Q: What is the target?

A: Protein I of the Serratia marcescens type II secretion system, or possibly one domain of it. The site spans arginine-rich strands and neighbouring loops. All structures and binding effects here are computed, and none is measured.

Q: The target sequence is: MRSLSAIEAKTVALWVADNQLTLLQLDPRPPTLAWHSGTTVMAGETWHWRYRGRETSDAGMRAIAIEVRRDPQDRNALVEMLTYRALP

The starting antibody Fv, numbered sequentially along each chain, is: VH: EVQLQQSGVELVRAGSSVKMSCKASGYIFVTHELNWVKQRPGQGLEWIGYNDPLTGEATYNEKFKGKTTLTVDKSSNTAYMQLRSLTSEDSAVYFCARFHTEIIRPPKDYWGQGTTLTVSS VL: DIQMTQIPSSLSASLGDRVSISCRASQDVYGLLNWYQQKPDGTIKLLIYFADNLESGVPSRFSGSGSGTDYSLTISNLEQEDIATYFCQQLYRYPLTFGGGTKLEIK

In silico complex, binder last:
Amino acid sequence: MRSLSAIEAKTVALWVADNQLTLLQLDPRPPTLAWHSGTTVMAGETWHWRYRGRETSDAGMRAIAIEVRRDPQDRNALVEMLTYRALP
Amino acid sequence: EVQLQQSGVELVRAGSSVKMSCKASGYIFVTHELNWVKQRPGQGLEWIGYNDPLTGEATYNEKFKGKTTLTVDKSSNTAYMQLRSLTSEDSAVYFCARFHTEIIRPPKDYWGQGTTLTVSS
Amino acid sequence: DIQMTQIPSSLSASLGDRVSISCRASQDVYGLLNWYQQKPDGTIKLLIYFADNLESGVPSRFSGSGSGTDYSLTISNLEQEDIATYFCQQLYRYPLTFGGGTKLEIK
């Protein structure tokens, strides 16, 4: 198994983040404000993600932030993404 | 298996500062937030804030901003809370806690045993 | 801030009784509400998470219900070990806030 290049790694990390955010949009409950951690195996590697809900100025809206890392101990995420969802 | 071990009882004079600790074990420290909660006698529970254990970034209840400093040491799996300019209003039991963050095993909250702080005049 | 109003503040009941504790939020918390038990020795544990989910290891005589702003904890078939103070907590908005507590005693 070859190592992913920096560009390839970021691309796969973006796919991981996008997949997780899509799944979260399907959950009828909004995420809490706490970090939720997990892993996904993709392109022969294990990717460590964490997401949380974030408050917005609009009471009917919650942001969802996700971070993806190769090393779960790394202070810096390889990818950070933010999306929004309406509250039910 | 998961344990949050808090530092011992504190008796301190008004006007001084105190720093208490919460040592985590039995899980990967950077995967869960550690929250701090205050309980005064005869009053309920007040959320103080938490640290992101990965980055060290603190989020505070505005009521406690300026009174408290929350830090973490990833190398020792320990969270710290410093209280400054102590008054009798700060006399309380202080808990650290890992709140239930939703879904799936092992999804369990954990609370430390509490640290009792008594501030003398 | 979201205020959590908990009623009653204290409660006295007999072994085997069924009791309910009410928790009202000052605004919708979307089911993001937990119930905790604090034993007389001061230890705290979670009973119910997100309104109606029983935490693992908690006896089934505990149950939660509610939505929107109104939530309740029900304890059926009271046992001696249920002597405790019970708190609700909303997890929807910062600052996270707790109800004032309900002290349960058994006659």

How do they meet?

A: The heavy chain faces target Ala34 to Ser37, Arg50 and the loop around Gln73. The light chain faces target Thr32, Leu33, Glu55, Arg62 and Leu87. Each variant is built on, and compared with, the best design so far, called the reference.

Q: Heavy Thr55 lies against target Arg75, with a backbone hydrogen bond. Would T55D be an upgrade for binding?

A: No, the prediction is more of a wash. Asp55 only grazes Arg75 and forms no salt bridge, so a nearby opposite charge appears insufficient.

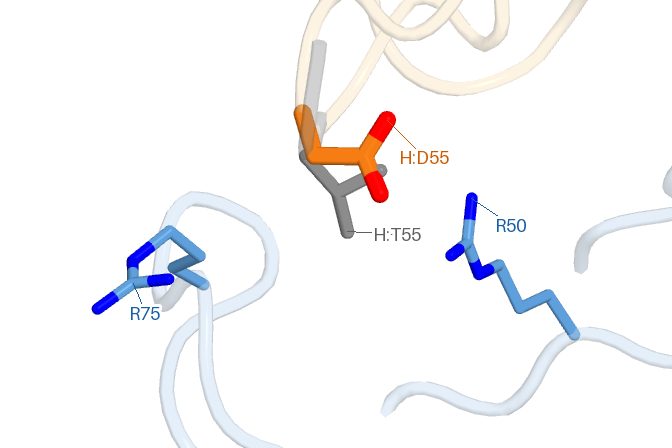
Heavy T55D beside target Arg50 and Arg75, with the old side chain gray, the new one orange and target residues blue. These views use one predicted model apiece and draw its polar contacts as dashes; the text goes by what most predictions agree on, which may be fewer bonds.

Q: Heavy Leu54 touches target Arg50, Arg69, Gln73 and Arg75. Light Tyr92 contacts target Ala59, Arg62 and Leu87, and light Tyr94 contacts Leu33 and Glu55. How do heavy L54F, light Y92N and light Y94H affect the favourability of binding?

A: It is essentially unaffected in the model. Phe54 keeps Arg50 and Arg69, Asn92 hydrogen-bonds to Arg62, and His94 keeps Leu33. These may be enough to make the lost contacts tolerable.

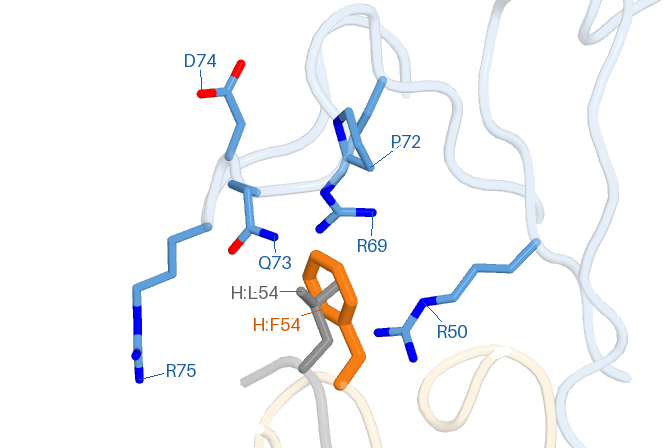
Heavy L54F with target Arg50, Arg69 and Pro72 to Arg75.

Q: Light Leu91 only brushes target Thr32 and Leu33. Does L91E impair binding?

A: No, it improves predicted binding and becomes the reference. Glu91 settles against Thr32, and light Arg93 gains a hydrogen bond to the target Thr56 backbone. An acid may suit this arginine-rich surface, though Glu91 makes no salt bridge.

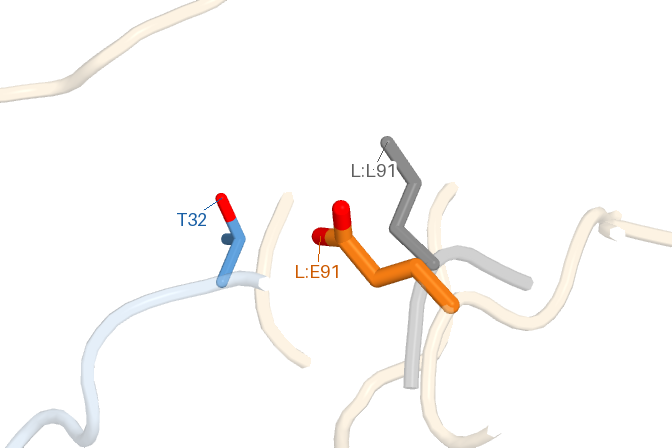
Light L91E beside target Thr32.

Q: Heavy Glu33 rests on target Ala34 and Trp35, bonding to the latter's backbone. Light Tyr49 skims target Arg29, and light Tyr94 meets Leu33 and Glu55. Could heavy E33D, light Y49F and light Y94I give a tighter hold?

A: No, the modelled hold stays similar. The shorter Asp33 loses Trp35, Ile94 loses Leu33, and Phe49 remains peripheral. A new backbone hydrogen bond from light Glu91 to target Arg62 may compensate.

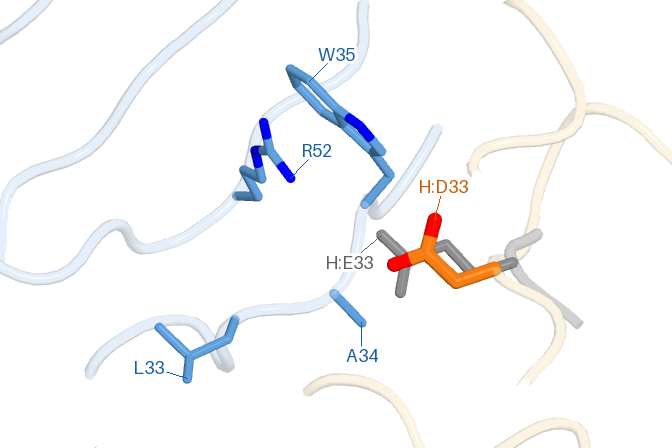
Heavy E33D with target Leu33, Ala34, Trp35 and Arg52.

Q: Light Tyr94 leans on target Leu33 and has a backbone hydrogen bond to Glu55. Tell me plainly whether Y94H alone helps or harms.

A: Neither, really, by the prediction. His94 preserves both contacts, so the smaller ring seems sufficient.

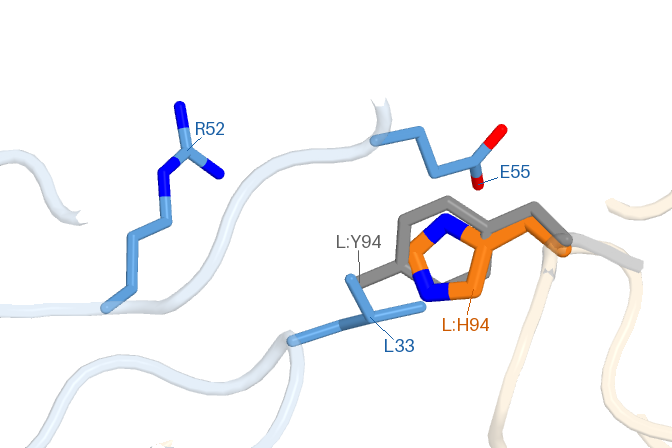
Light Y94H with target Leu33, Arg52 and Glu55.

Q: Light Tyr30 touches target Gly60 and Leu87, light Glu91 touches Thr32, and light Tyr92 contacts Arg62 and Leu87. Light Y30P, E91Q and Y92S would impair recognition. True?

A: True, predicted recognition is impaired. Pro30 touches Leu87 and Pro88, but Gln91 makes only glancing contacts and Ser92 loses Leu87. Losing the acid or the rings could be responsible.

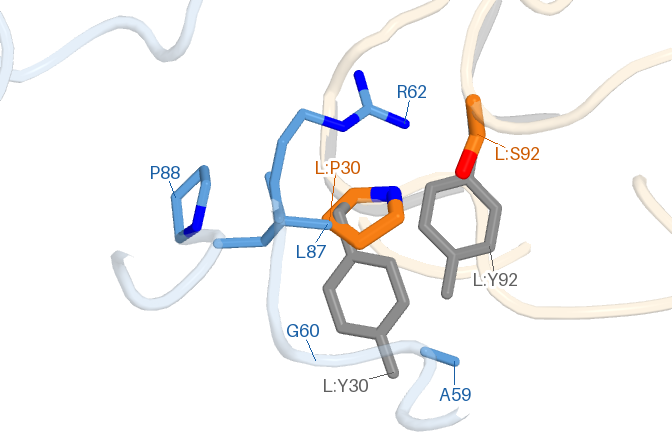
Light Y92S and Y30P with target Ala59, Gly60, Arg62, Leu87 and Pro88.

Q: Heavy Glu33 holds target Ala34 and Trp35, heavy Leu54 meets Arg50, Arg69 and Gln73, and light Tyr94 meets Leu33 and Glu55. Would heavy E33I, heavy L54K and light Y94L be an upgrade?

A: No, a large predicted downgrade, and the antibody sits differently. Ile33 loses the hydrogen bond to Trp35, and Leu94 the one to Glu55. Lys54 bonds to the target Pro72 backbone but brings positive charge near Arg69. Repulsion and lost hydrogen bonds plausibly add up.

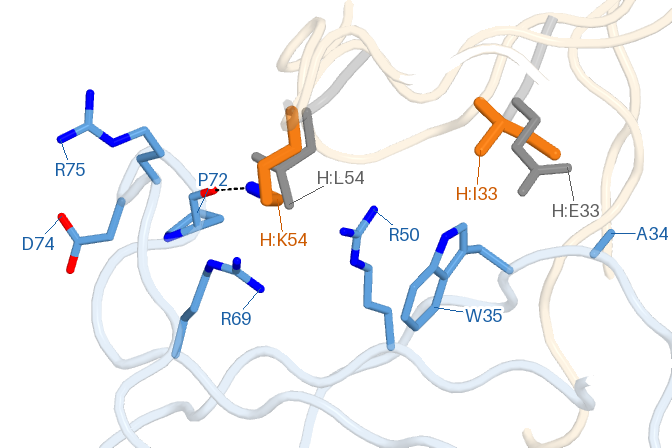
Heavy L54K and E33I with target Ala34, Trp35, Arg50, Arg69 and Pro72.

Q: Heavy Thr31 contacts target Ser37, heavy Glu102 sits near the like-charged target Asp27, and light Tyr92 contacts Arg62 and Leu87. How do heavy T31L, heavy E102D and light Y92F affect the favourability of binding?

A: It goes up in the model, and all three enter the reference. Leu31 keeps Ser37, Phe92 lies against Arg62 and Leu87, and light Arg93 regains a salt bridge to target Glu55. The shorter Asp102 no longer crowds Asp27, which may ease repulsion, but no substitution earns the credit alone.

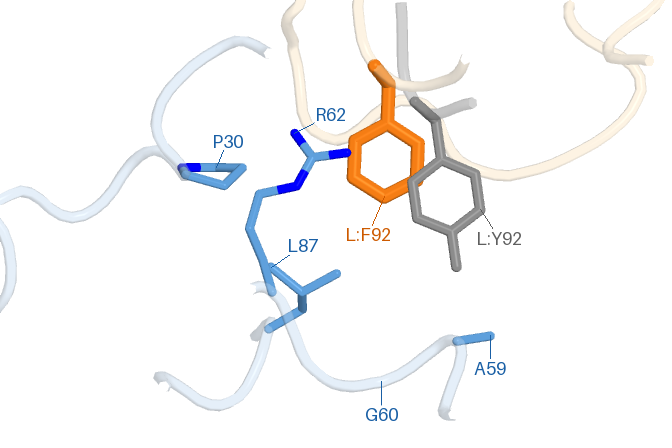
Light Y92F with target Pro30, Ala59, Gly60, Arg62 and Leu87.

Q: Heavy Leu54 touches target Arg50, Arg69 and Gln73, light Glu91 touches Thr32, and light Phe92 touches Arg62 and Leu87. Do heavy L54Q, light E91Y and light F92Y impair binding?

A: Yes, predicted binding is badly impaired. Gln54 bonds to the backbone of target Pro72 and Asp74, Tyr91 to Arg62, and Tyr92 to Gly60. However, light Leu32 and Phe50 both lose target Thr32. The new hydrogen bonds may not repay the disturbed packing and lost acid.

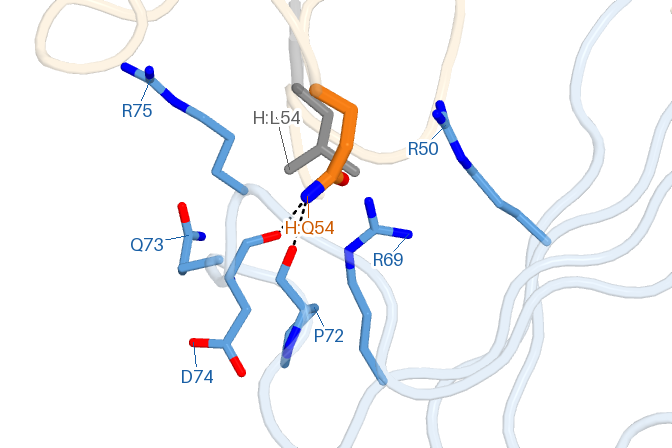
Heavy L54Q with target Arg50, Arg69 and Pro72 to Arg75.

Q: With heavy Leu54 still against target Arg50, Arg69 and Gln73, could L54Y alone give a tighter hold?

A: No, a looser hold is predicted. Tyr54 keeps both arginines and bonds to the Pro72 backbone, while heavy Val30 loses target Gln73 and heavy Thr55 loses its hydrogen bond to Arg75. The Phe54 variant shares those losses without suffering, so the hydroxyl may be the problem, though that variant carries other substitutions.

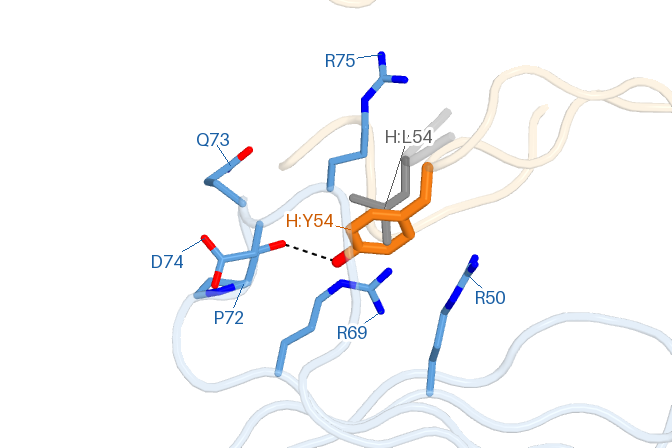
Heavy L54Y with target Arg50, Arg69 and Pro72 to Arg75.

Q: Heavy Asp52 hydrogen-bonds to target Trp35 and forms a salt bridge with Arg50. Heavy Thr55 meets target Arg75, and light Tyr30 covers Pro30, Leu87 and Pro88. Do heavy D52L, heavy T55R and light Y30Q help or harm?

A: They harm predicted binding greatly. Leu52 touches Trp35 but loses both polar links, and Gln30 keeps only Pro30. Arg55 forms salt bridges with target Glu67 and Glu80 yet approaches Arg50 and Arg69. Removing an acid while adding a base probably clashes with these arginines.

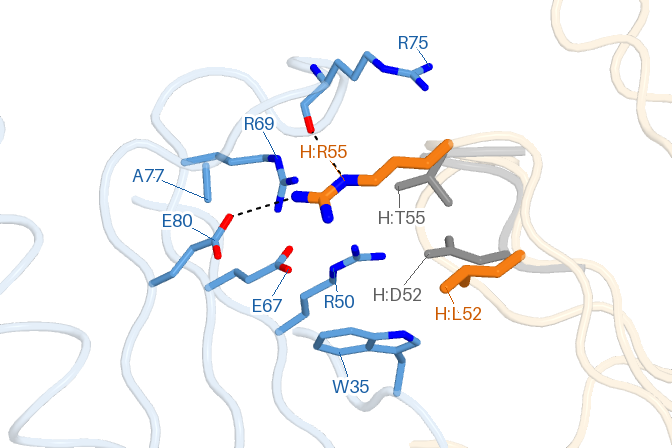
Heavy T55R and D52L with target Trp35, Arg50, Glu67, Arg69, Arg75 and Glu80.

Q: Heavy Tyr50 hydrogen-bonds to target Arg52, heavy Leu54 meets Arg50, Arg69 and Gln73, and light Tyr94 contacts Leu33 and Glu55. Heavy Y50G, heavy L54V and light Y94H would impair recognition. True?

A: Not true; predicted recognition improves, and this becomes the reference. Gly50 makes no lasting contact, Val54 touches Arg50 and Arg75, and His94 keeps Leu33 and Glu55. Heavy Asp52 now also nestles against target Trp35, and heavy Lys74 bonds to the Gln73 backbone. Since Y94H alone changes little, the smaller heavy side chains may allow a closer fit.

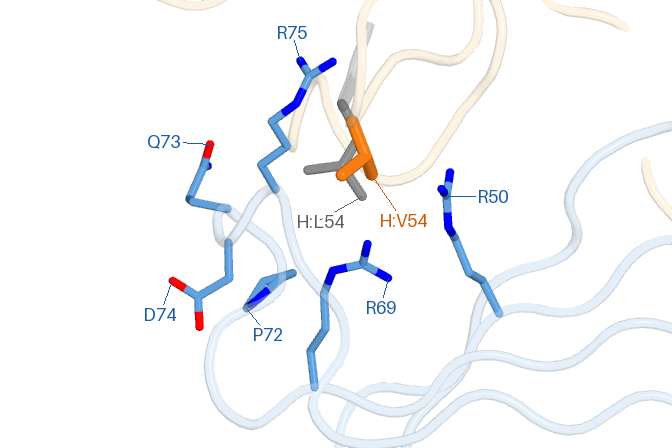
Heavy L54V with target Arg50, Arg69 and Pro72 to Arg75.

Q: Heavy Thr101 touches target His36, light Tyr30 covers Pro30, Leu87 and Pro88, and light Glu91 touches Thr32. Would heavy T101I, light Y30H and light E91A be an upgrade?

A: No, a predicted downgrade. Ile101 keeps His36, but His30 loses Pro88 and Ala91 hardly reaches Thr32. Losing Glu91 is a plausible cause, given its benefit when introduced alone.

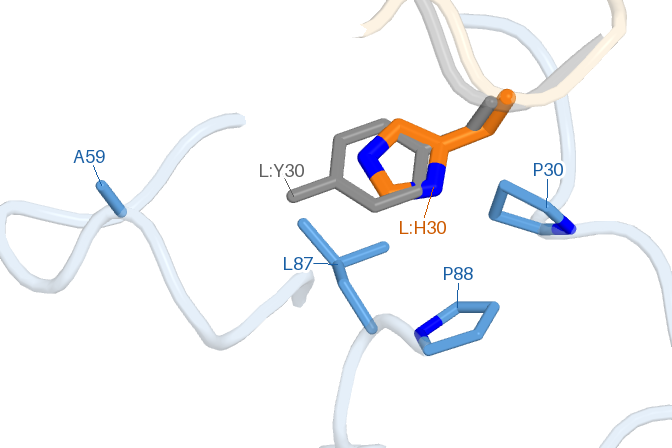
Light Y30H with target Pro30, Ala59, Leu87 and Pro88.

Q: Light Phe92 rests on target Arg62 and Leu87, with a backbone hydrogen bond to Arg62. How does F92G affect the favourability of binding?

A: It is about unchanged in the model. Gly92 loses the packing but keeps the hydrogen bond, suggesting that the backbone matters more here than the ring.

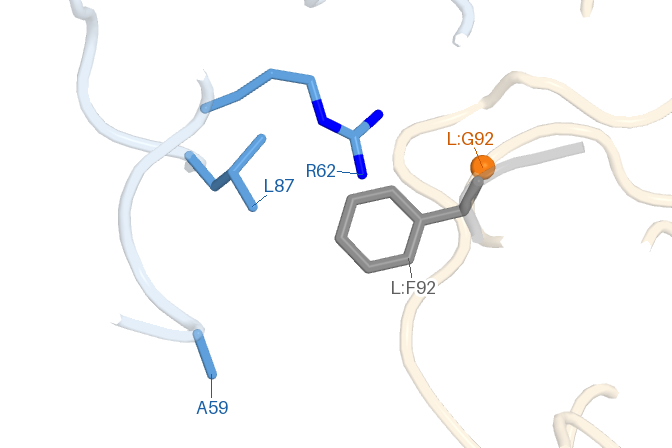
Light F92G with target Ala59, Arg62 and Leu87.

Q: Light Phe50 lies against target Arg29 and Thr32. Does F50W impair binding?

A: No; predicted binding is left intact. Trp50 touches the same residues, so its larger ring apparently adds little.

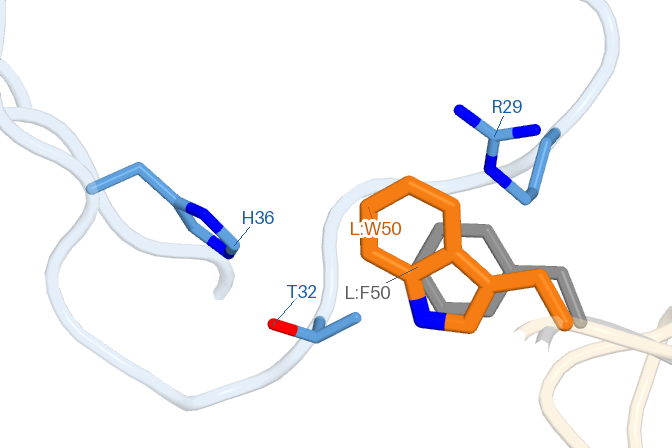
Light F50W with target Arg29, Thr32 and His36.

Q: Light Asn53 has no persistent contact with the target. Could N53R give a tighter hold?

A: No, the computed hold stays similar. Arg53 approaches the like-charged target Arg29, perhaps tolerated because it has room to move at the edge of the interface.

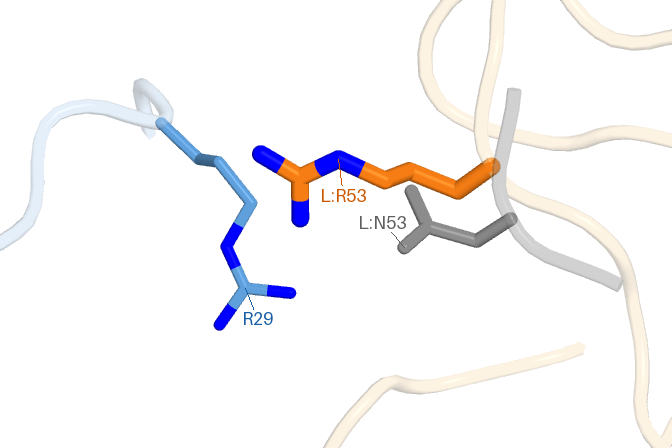
Light N53R beside target Arg29.

Q: Heavy Leu31 contacts target Ser37, heavy Ile103 touches His36, and light Leu32 touches Arg29, Pro30 and Thr32. Do heavy L31F, heavy I103Y and light L32Q help or harm?

A: Neither, really, as modelled. Phe31 adds target Pro72, Tyr103 hydrogen-bonds to Asp27 and Tyr51, and Gln32 bonds to Arg62 and the Pro30 and Pro31 backbone. The cost of shedding water, plus packing lost by light Tyr30 and Phe50, may cancel these gains.

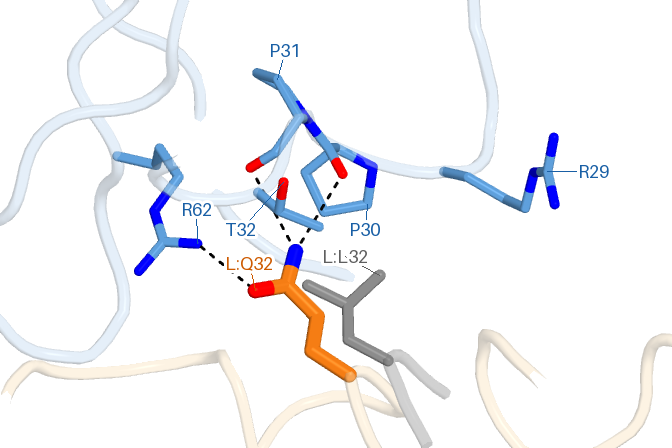
Light L32Q with target Arg29 to Thr32 and Arg62.

Q: Light Phe92 still contacts target Arg62 and Leu87. F92W would impair recognition. True?

A: Not true; predicted recognition stays steady. Trp92 keeps those contacts and adds target Pro30, while light Tyr30 loses Pro88. This position seems largely indifferent to size.

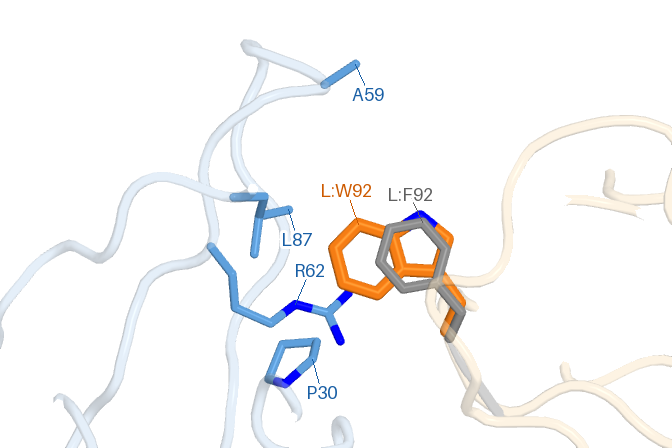
Light F92W with target Pro30, Ala59, Arg62 and Leu87.

Q: Which design is best overall?

A: The one carrying heavy T31L, Y50G, L54V and E102D with light L91E, Y92F and Y94H. Its predicted binding is far better than the start's, and its interface is modelled with confidence.

Its sequence is: VH: EVQLQQSGVELVRAGSSVKMSCKASGYIFVLHELNWVKQRPGQGLEWIGGNDPVTGEATYNEKFKGKTTLTVDKSSNTAYMQLRSLTSEDSAVYFCARFHTDIIRPPKDYWGQGTTLTVSS VL: DIQMTQIPSSLSASLGDRVSISCRASQDVYGLLNWYQQKPDGTIKLLIYFADNLESGVPSRFSGSGSGTDYSLTISNLEQEDIATYFCQQEFRHPLTFGGGTKLEIK

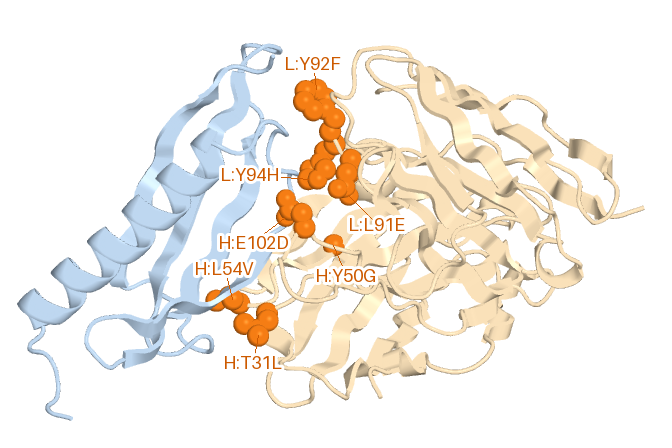
The final complex, with the target pale blue, the binder pale orange and side chains that differ from the start as orange spheres.

Q: What does this target want from a binder?

A: On the heavy chain, the predictions favor acids at 33 and 52, meeting target Trp35 and Arg50, and a compact nonpolar residue at 54. They also favor small Gly50 and Asp102, though both arrive with other substitutions.

On the light chain, they favor Glu91 against target Thr32, the only substitution to help alone, and Tyr30 over Pro30, Leu87 and Pro88. Positions 92 and 94 offer backbone hydrogen bonds to target Arg62 and Glu55 and accept varied side chains.

The predictions argue against positive charge near target Arg50 and Arg69, long polar side chains at heavy 54, and replacing light Glu91, although most of that evidence comes from combined substitutions. Extra bulk or hydrogen bonds do not reliably improve predicted binding.